Side-chain mutations in a minibinder against a YbaB/EbfC family protein

Target sequence: MEEQMFDQMKQLMEMKKKADQIKRELDSSSIEVNEVNGIKMTITGAQDFKSIEIAEGLLNAGNRQRFEKDLLRSVNAAIKKSQNLAASKMKAVMPNLPGM

Starting design, an 83-residue minibinder: SLADLIETVRRIIEHLRRANRAFVEGWADDGERAADATEDERRRRERRLDFSFFAAGLAENPEEKIRPFHELLRRLEEAHAAQ

Backbone model:
């Protein structure tokens, strides 16, 4: 009973340590996204947006629908790249995952 | 107009909140699928716990993850108020 509980606690600590290590790797990653001319984003593998840069011409163009479309396209590209990196890192740690 | 740009950025912020929630939930779902393969119950539980710890870490500080968009919104709101 005590040995079994101690083993379970040790296993939980190792699982948390492994998850924390992957999270740190994702947090330290940097993905530049230039999907749309005039919009540059930097995002981590943990979906942490570090910066956005929008050209003044896009802010002054007077076409809200085009600005919204361009910004949304850029955001979605960043999210997708971030998700792909996270999936890649997890697959490397757990290579026998079904559907990965 | 600045009012139009402000509304656009607000819509993007809400989109980002939804995307982050879906991302975190997706890892929990992947853990269930990975655990349901041809594995015994102990290995299945262990795999679910691994994904749960990872998903919990990804769920931390969701508004900080979109801080540049909050900063952009604030700048636009200040410029609008100055008109």
């Amino acid at each position: 009973m005590e040995e079994q509980m101690f083993d379970q606690m040790k296993q939980l600590m190792e699982m948390k340590k492994k998850a924390d290590q992957i999270k740190r790797e994702l947090d330290s990653s940097s993905i530049e996204v230039n999907e749309v001319n005039g919009i540059k984003m930097t995002i981590t593998g943990a979906q942490d947006f570090k910066s956005i840069e929008i050209a003044e011409g896009l802010l002054n163009a007077g076409n809200r629908q085009r600005f919204e479309k361009d910004l949304l396209r850029s955001v979605n590209a960043a999210i997708k790249k971030s998700q792909n990196l996270a999936a890649s890192k997890m697959k490397a740690v757990m290579p026998n995952l079904p559907g990965m | 107009s600045l009012a139009d740009l402000i509304e656009t950025v607000r819509r993007i912020i809400e989109h980002l909140r939804r995307a982050n929630r879906a991302f975190v939930e997706g890892w929990a779902d992947d853990g269930e699928r990975a655990a349901d393969a041809t594995e015994d119950e102990r290995r299945r539980r262990e795999r679910r716990l691994d994904f749960s710890f990872f998903a919990a870490g990804l769920a931390e500080n969701p508004e900080e993850k979109i801080r540049p968009f909050h900063e952009l919104l604030r700048r636009l709101e200040e410029a609008h108020a100055a008109q």

The target was a YbaB/EbfC family nucleoid-associated protein from unclassified Candidatus Omnitrophota, or possibly one domain of it. All structures were computer models, and the effects on binding were predicted from them rather than measured.

In the starting complex, binder helix 1 lay along the helical target segment from R64 to M90. Helix 2 met target Q11 to L26 and reached the C-terminal loop around M94. Helix 3 sat against the target loop and strand from A46 to I52, where binder K65 formed a backbone hydrogen bond with target F49. Each trial made a mutation in the working design, meaning the best binder so far, and was compared with that design.

In trial 1, A19T was neither a gain nor a loss in predicted binding, and it was not kept. The alanine, in helix 1, only grazed target Q47 and I79, whereas threonine packed against I79. Elsewhere, binder E60 gained a salt bridge to target K23 and binder W27 lost contact with target A86, with no net benefit.

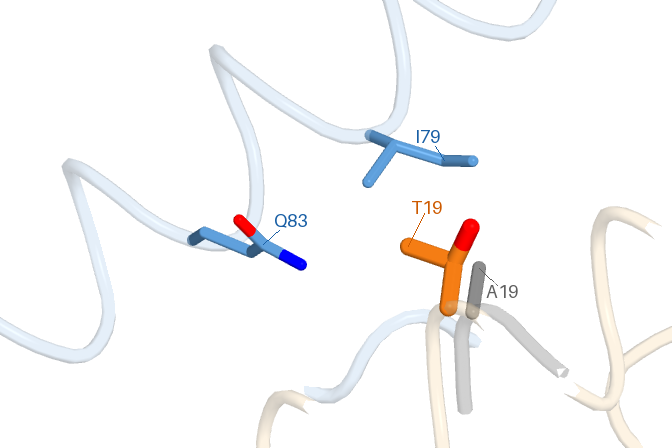
A19T beside target I79 and Q83, with the old side chain in gray, the new one in orange and target residues in blue. Only one of the repeated predictions is pictured each time, with dashes for its possible hydrogen bonds; the text follows the consensus of the predictions, so the two can differ.

In trial 2, the F54Y variant ranked about level with the working design for predicted binding and was set aside. The phenylalanine, in helix 2, lay against target I22, L26 and M90. Tyrosine instead met target A19 and D20, hydrogen bonding to the latter, and the binder shifted on the target. Its hydroxyl may have favored a polar partner, exchanging one set of contacts for another of similar value.

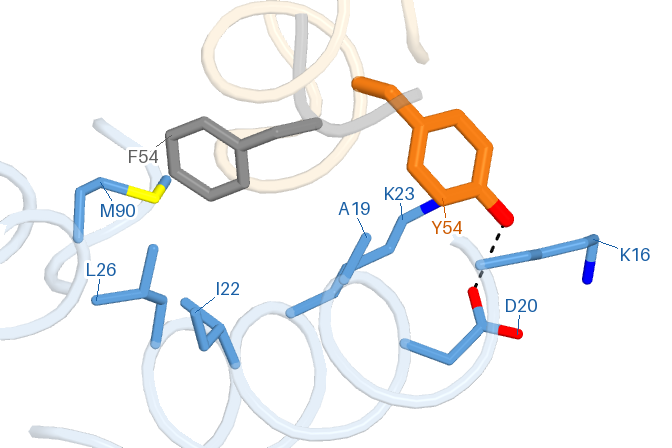
F54Y among target A19, D20, I22, L26 and M90.

For D30F, in trial 3, the model expected binding to rise. The aspartate, in helix 1, had scarcely reached target M100, but phenylalanine packed against both L97 and M100, and binder F23 gained contact with target A46. An aromatic ring probably suited these nonpolar loop residues better than a carboxylate, which is costly to remove from water. D30F was carried forward.

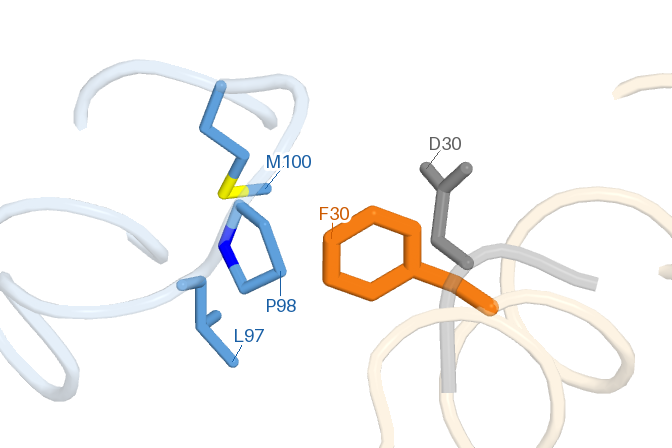
D30F beside target L97, P98 and M100.

Trial 4 tested W27S, and the predicted outcome was a loss of affinity. The tryptophan, in helix 1, spanned target A86, A87, M90 and M100, while serine made no lasting contact. Binder F23 and L58 also lost packing. A broad ring appeared necessary to cover this surface, where the small target alanines leave room for a bulky partner, and W27 was retained.

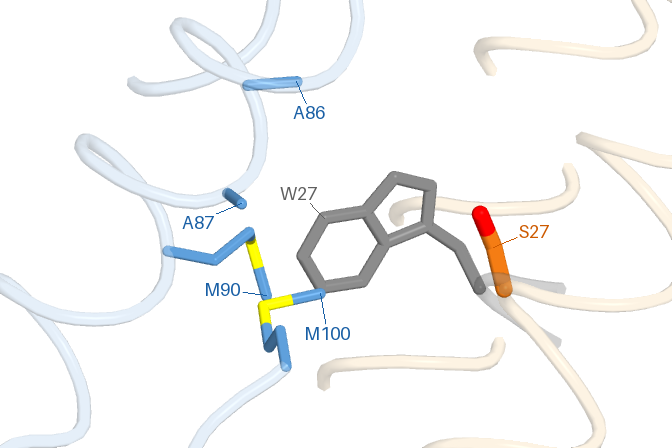
W27S facing target A86, A87, M90 and M100.

In terms of predicted binding, L5D in trial 5 was neither an advance nor a setback, and it was not adopted. Leucine, near the start of helix 1, touched target L59 and F67. Aspartate kept the F67 contact and hydrogen bonded to the backbone of target N60, which binder L2 also engaged. These polar contacts may have offset the lost packing on L59.

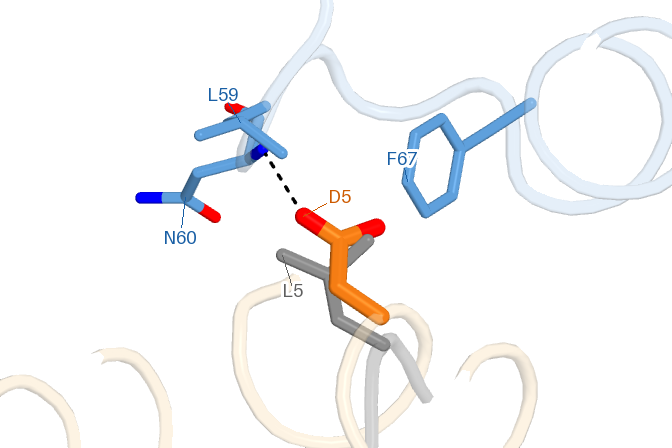
L5D near target L59, N60 and F67.

Compared with the working design, the V9A variant of trial 6 ranked about equally for modelled binding, so valine stayed. This helix 1 residue had only brushed target F67, and alanine had no consistent partner. There was apparently little to lose by shortening it.

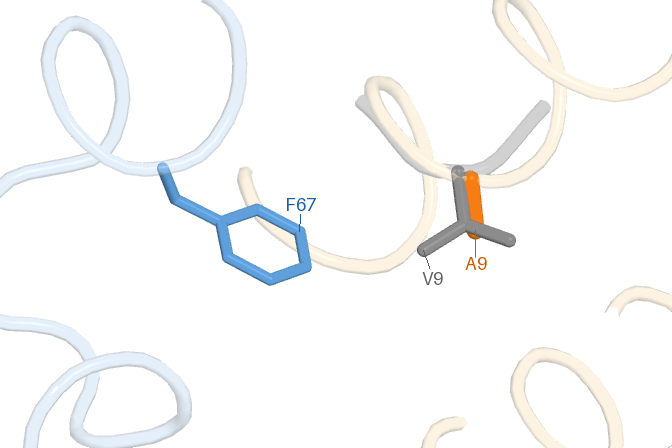
V9A next to target F67.

For E46D, in trial 7, binding was expected to hold, and the working design was left alone. Both acids at this helix 2 position hydrogen bonded to target Q11 and rested against M15. The site thus seemed to tolerate a side chain one methylene shorter with the same chemistry.

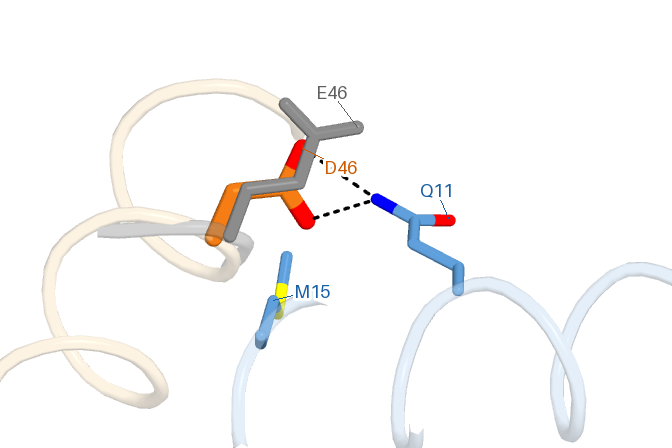
E46D with target Q11 and M15.

Trial 8 introduced F54L, with essentially no predicted change in affinity, and it was not kept. Leucine maintained contact with target I22 but not L26 or M90, and binder L58 lost contact with target K23. Together with F54Y, this suggested that the exact packing of the phenylalanine was not essential.

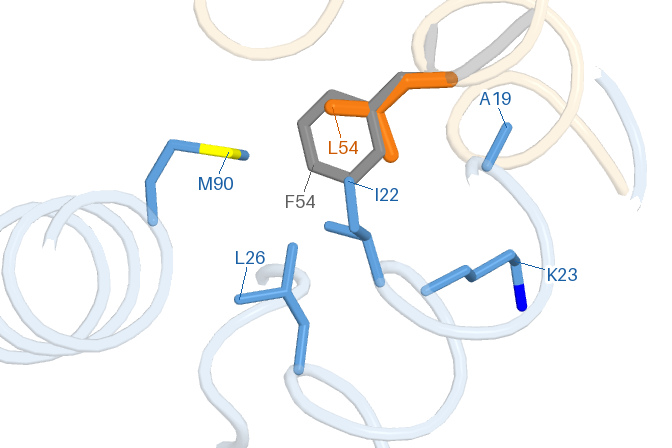
F54L among target I22, K23, L26 and M90.

In trial 9, E46F was a large step backward in predicted binding and was rejected. Glutamate had hydrogen bonded to target Q11 and packed against M15, but the variant could not be placed reliably on the target, so its contacts offered no explanation. Since aspartate had been tolerated, the bulk of the ring or its lack of polarity may have been responsible.

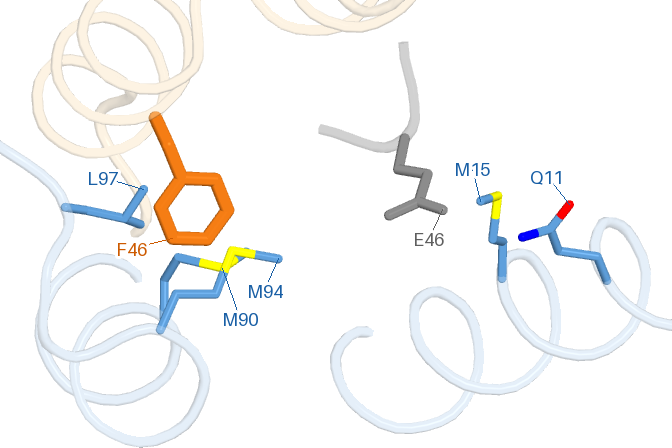
E46F, superimposed on the working design's pose, with target Q11, M15, M90, M94 and L97.

In trial 10, the R11Y variant ranked alongside the working design for computed binding and was not taken up. Arginine, in helix 1, formed a salt bridge with target E68 but also lay near the positive charge of target R64. Tyrosine packed against target E68 and L72. Removing an attraction and a repulsion together, while adding some packing, plausibly left the balance unchanged.

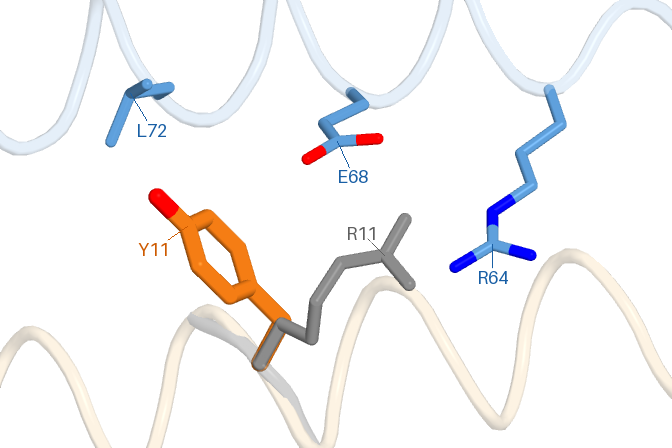
R11Y beside target R64, E68 and L72.

For F51L, in trial 11, the model expected binding to stay about the same, and phenylalanine was retained. From helix 2, the ring reached target M90, M94 and L97, whereas leucine reached only the methionines. A smaller hydrophobic residue appeared sufficient against these flexible side chains.

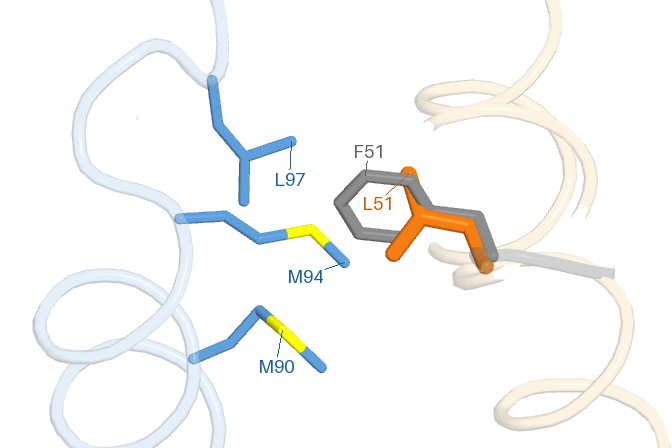
F51L facing target M90, M94 and L97.

Trial 12 tested D50F, and the prediction was a gain of affinity. The aspartate, in helix 2, had formed a salt bridge with target K18 and touched M94. Phenylalanine packed against target M15, K18, A19, I22, M90 and M94, bridging the target's N-terminal helix and C-terminal region. Binder R42 and R45 gained hydrogen bonds to target Q11, while binder E46 lost its own. Filling this largely nonpolar site probably outweighed the lost salt bridge. D50F joined D30F in the working design.

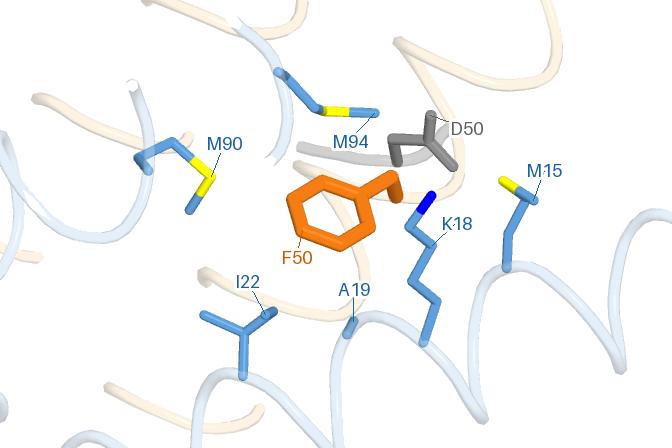
D50F among target M15, K18, A19, I22, M90 and M94.

In trial 13, I12L neither improved nor weakened predicted binding appreciably, and it was not kept. Isoleucine, in helix 1, lay against target L71 and L72, and leucine extended that contact to V75. The two isomers seemed about equally suited to this hydrophobic stretch.

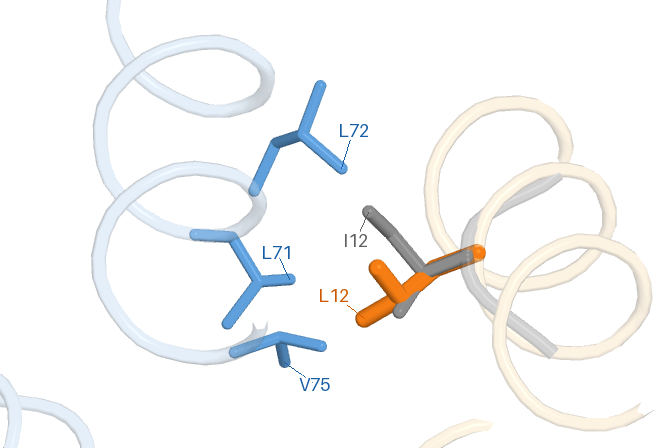
I12L with target L71, L72 and V75.

Against the working design, the F69R variant of trial 14 ranked far lower for predicted binding and was discarded. The phenylalanine, in helix 3, sat among target M41, F49, I52 and V75. Arginine kept only F49 and I52, and binder P68 and L72 both lost contact with target I52. Placing a charge in this hydrophobic cluster was probably costly, and it appeared to loosen the neighboring packing too.

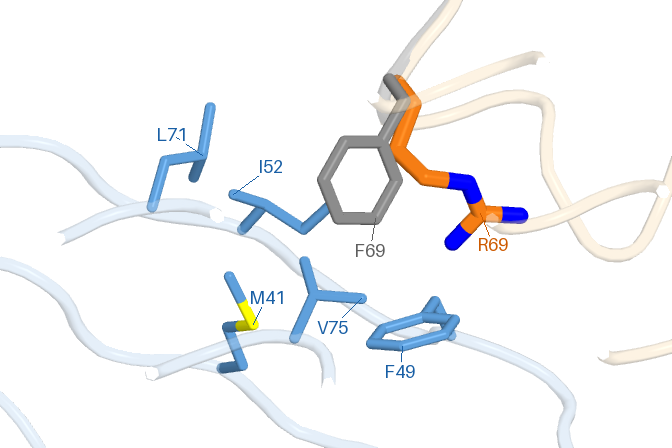
F69R among target M41, F49, I52, L71 and V75.

Trial 15 repeated L5D, now with F50 in the binder, and binding was again expected to hold. As before, aspartate gave up target L59, kept F67 and hydrogen bonded to the N60 backbone, with binder L2 also engaging N60. The exchange seemed independent of the change in helix 2, and leucine stayed.

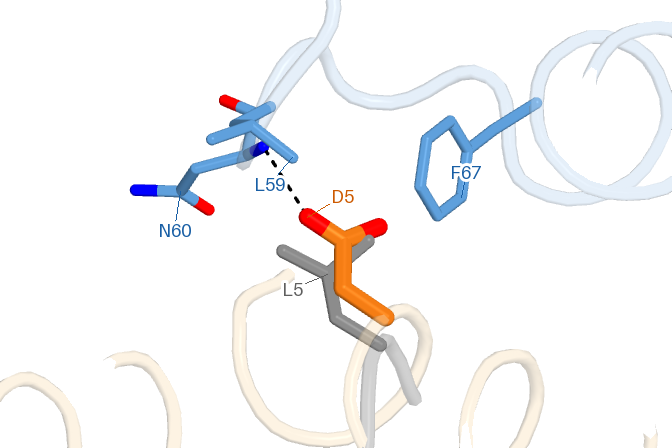
L5D beside target L59, N60 and F67.

Trial 16 introduced T8V, with predicted affinity essentially unchanged, and it was not adopted. Threonine, in helix 1, packed against target F67 and E68. Valine, similar in shape but lacking the hydroxyl, kept both and added target R64, suggesting that the hydroxyl mattered little.

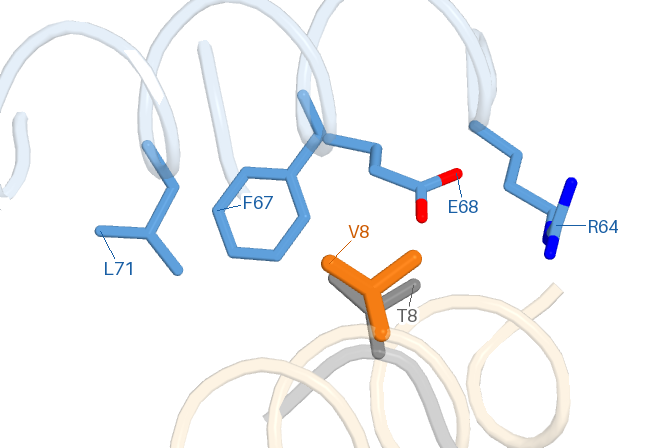
T8V near target R64, F67, E68 and L71.

The best design overall carried D30F and D50F, and it ranked far above the starting design for predicted binding.

Final sequence: SLADLIETVRRIIEHLRRANRAFVEGWADFGERAADATEDERRRRERRLFFSFFAAGLAENPEEKIRPFHELLRRLEEAHAAQ

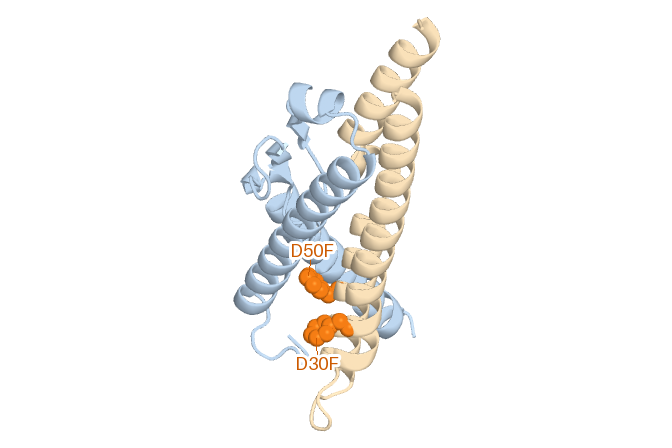
The final complex, with the target in pale blue, the binder in pale orange and the side chains from D30F and D50F as orange spheres.

The predictions favored large hydrophobic side chains at four binder positions: W27 over target A86, A87, M90 and M100; F30 beside target M100; F50 among target M15, I22, M90 and M94; and F69 in the cluster of target M41, F49, I52 and V75. Aromatic rings served at all four, although other hydrophobic residues were not tested there. Binder position 46, facing target Q11 and M15, accepted either acidic residue. Binder positions 5, 8, 9, 11, 12, 19, 51 and 54 tolerated the mutations tried, and extra contacts alone did not ensure better predicted binding. The predictions argued against aspartate at binder position 30 or 50, even with a salt bridge available at 50, and against a small polar residue at 27. They most strongly disfavored phenylalanine at 46 and arginine at 69.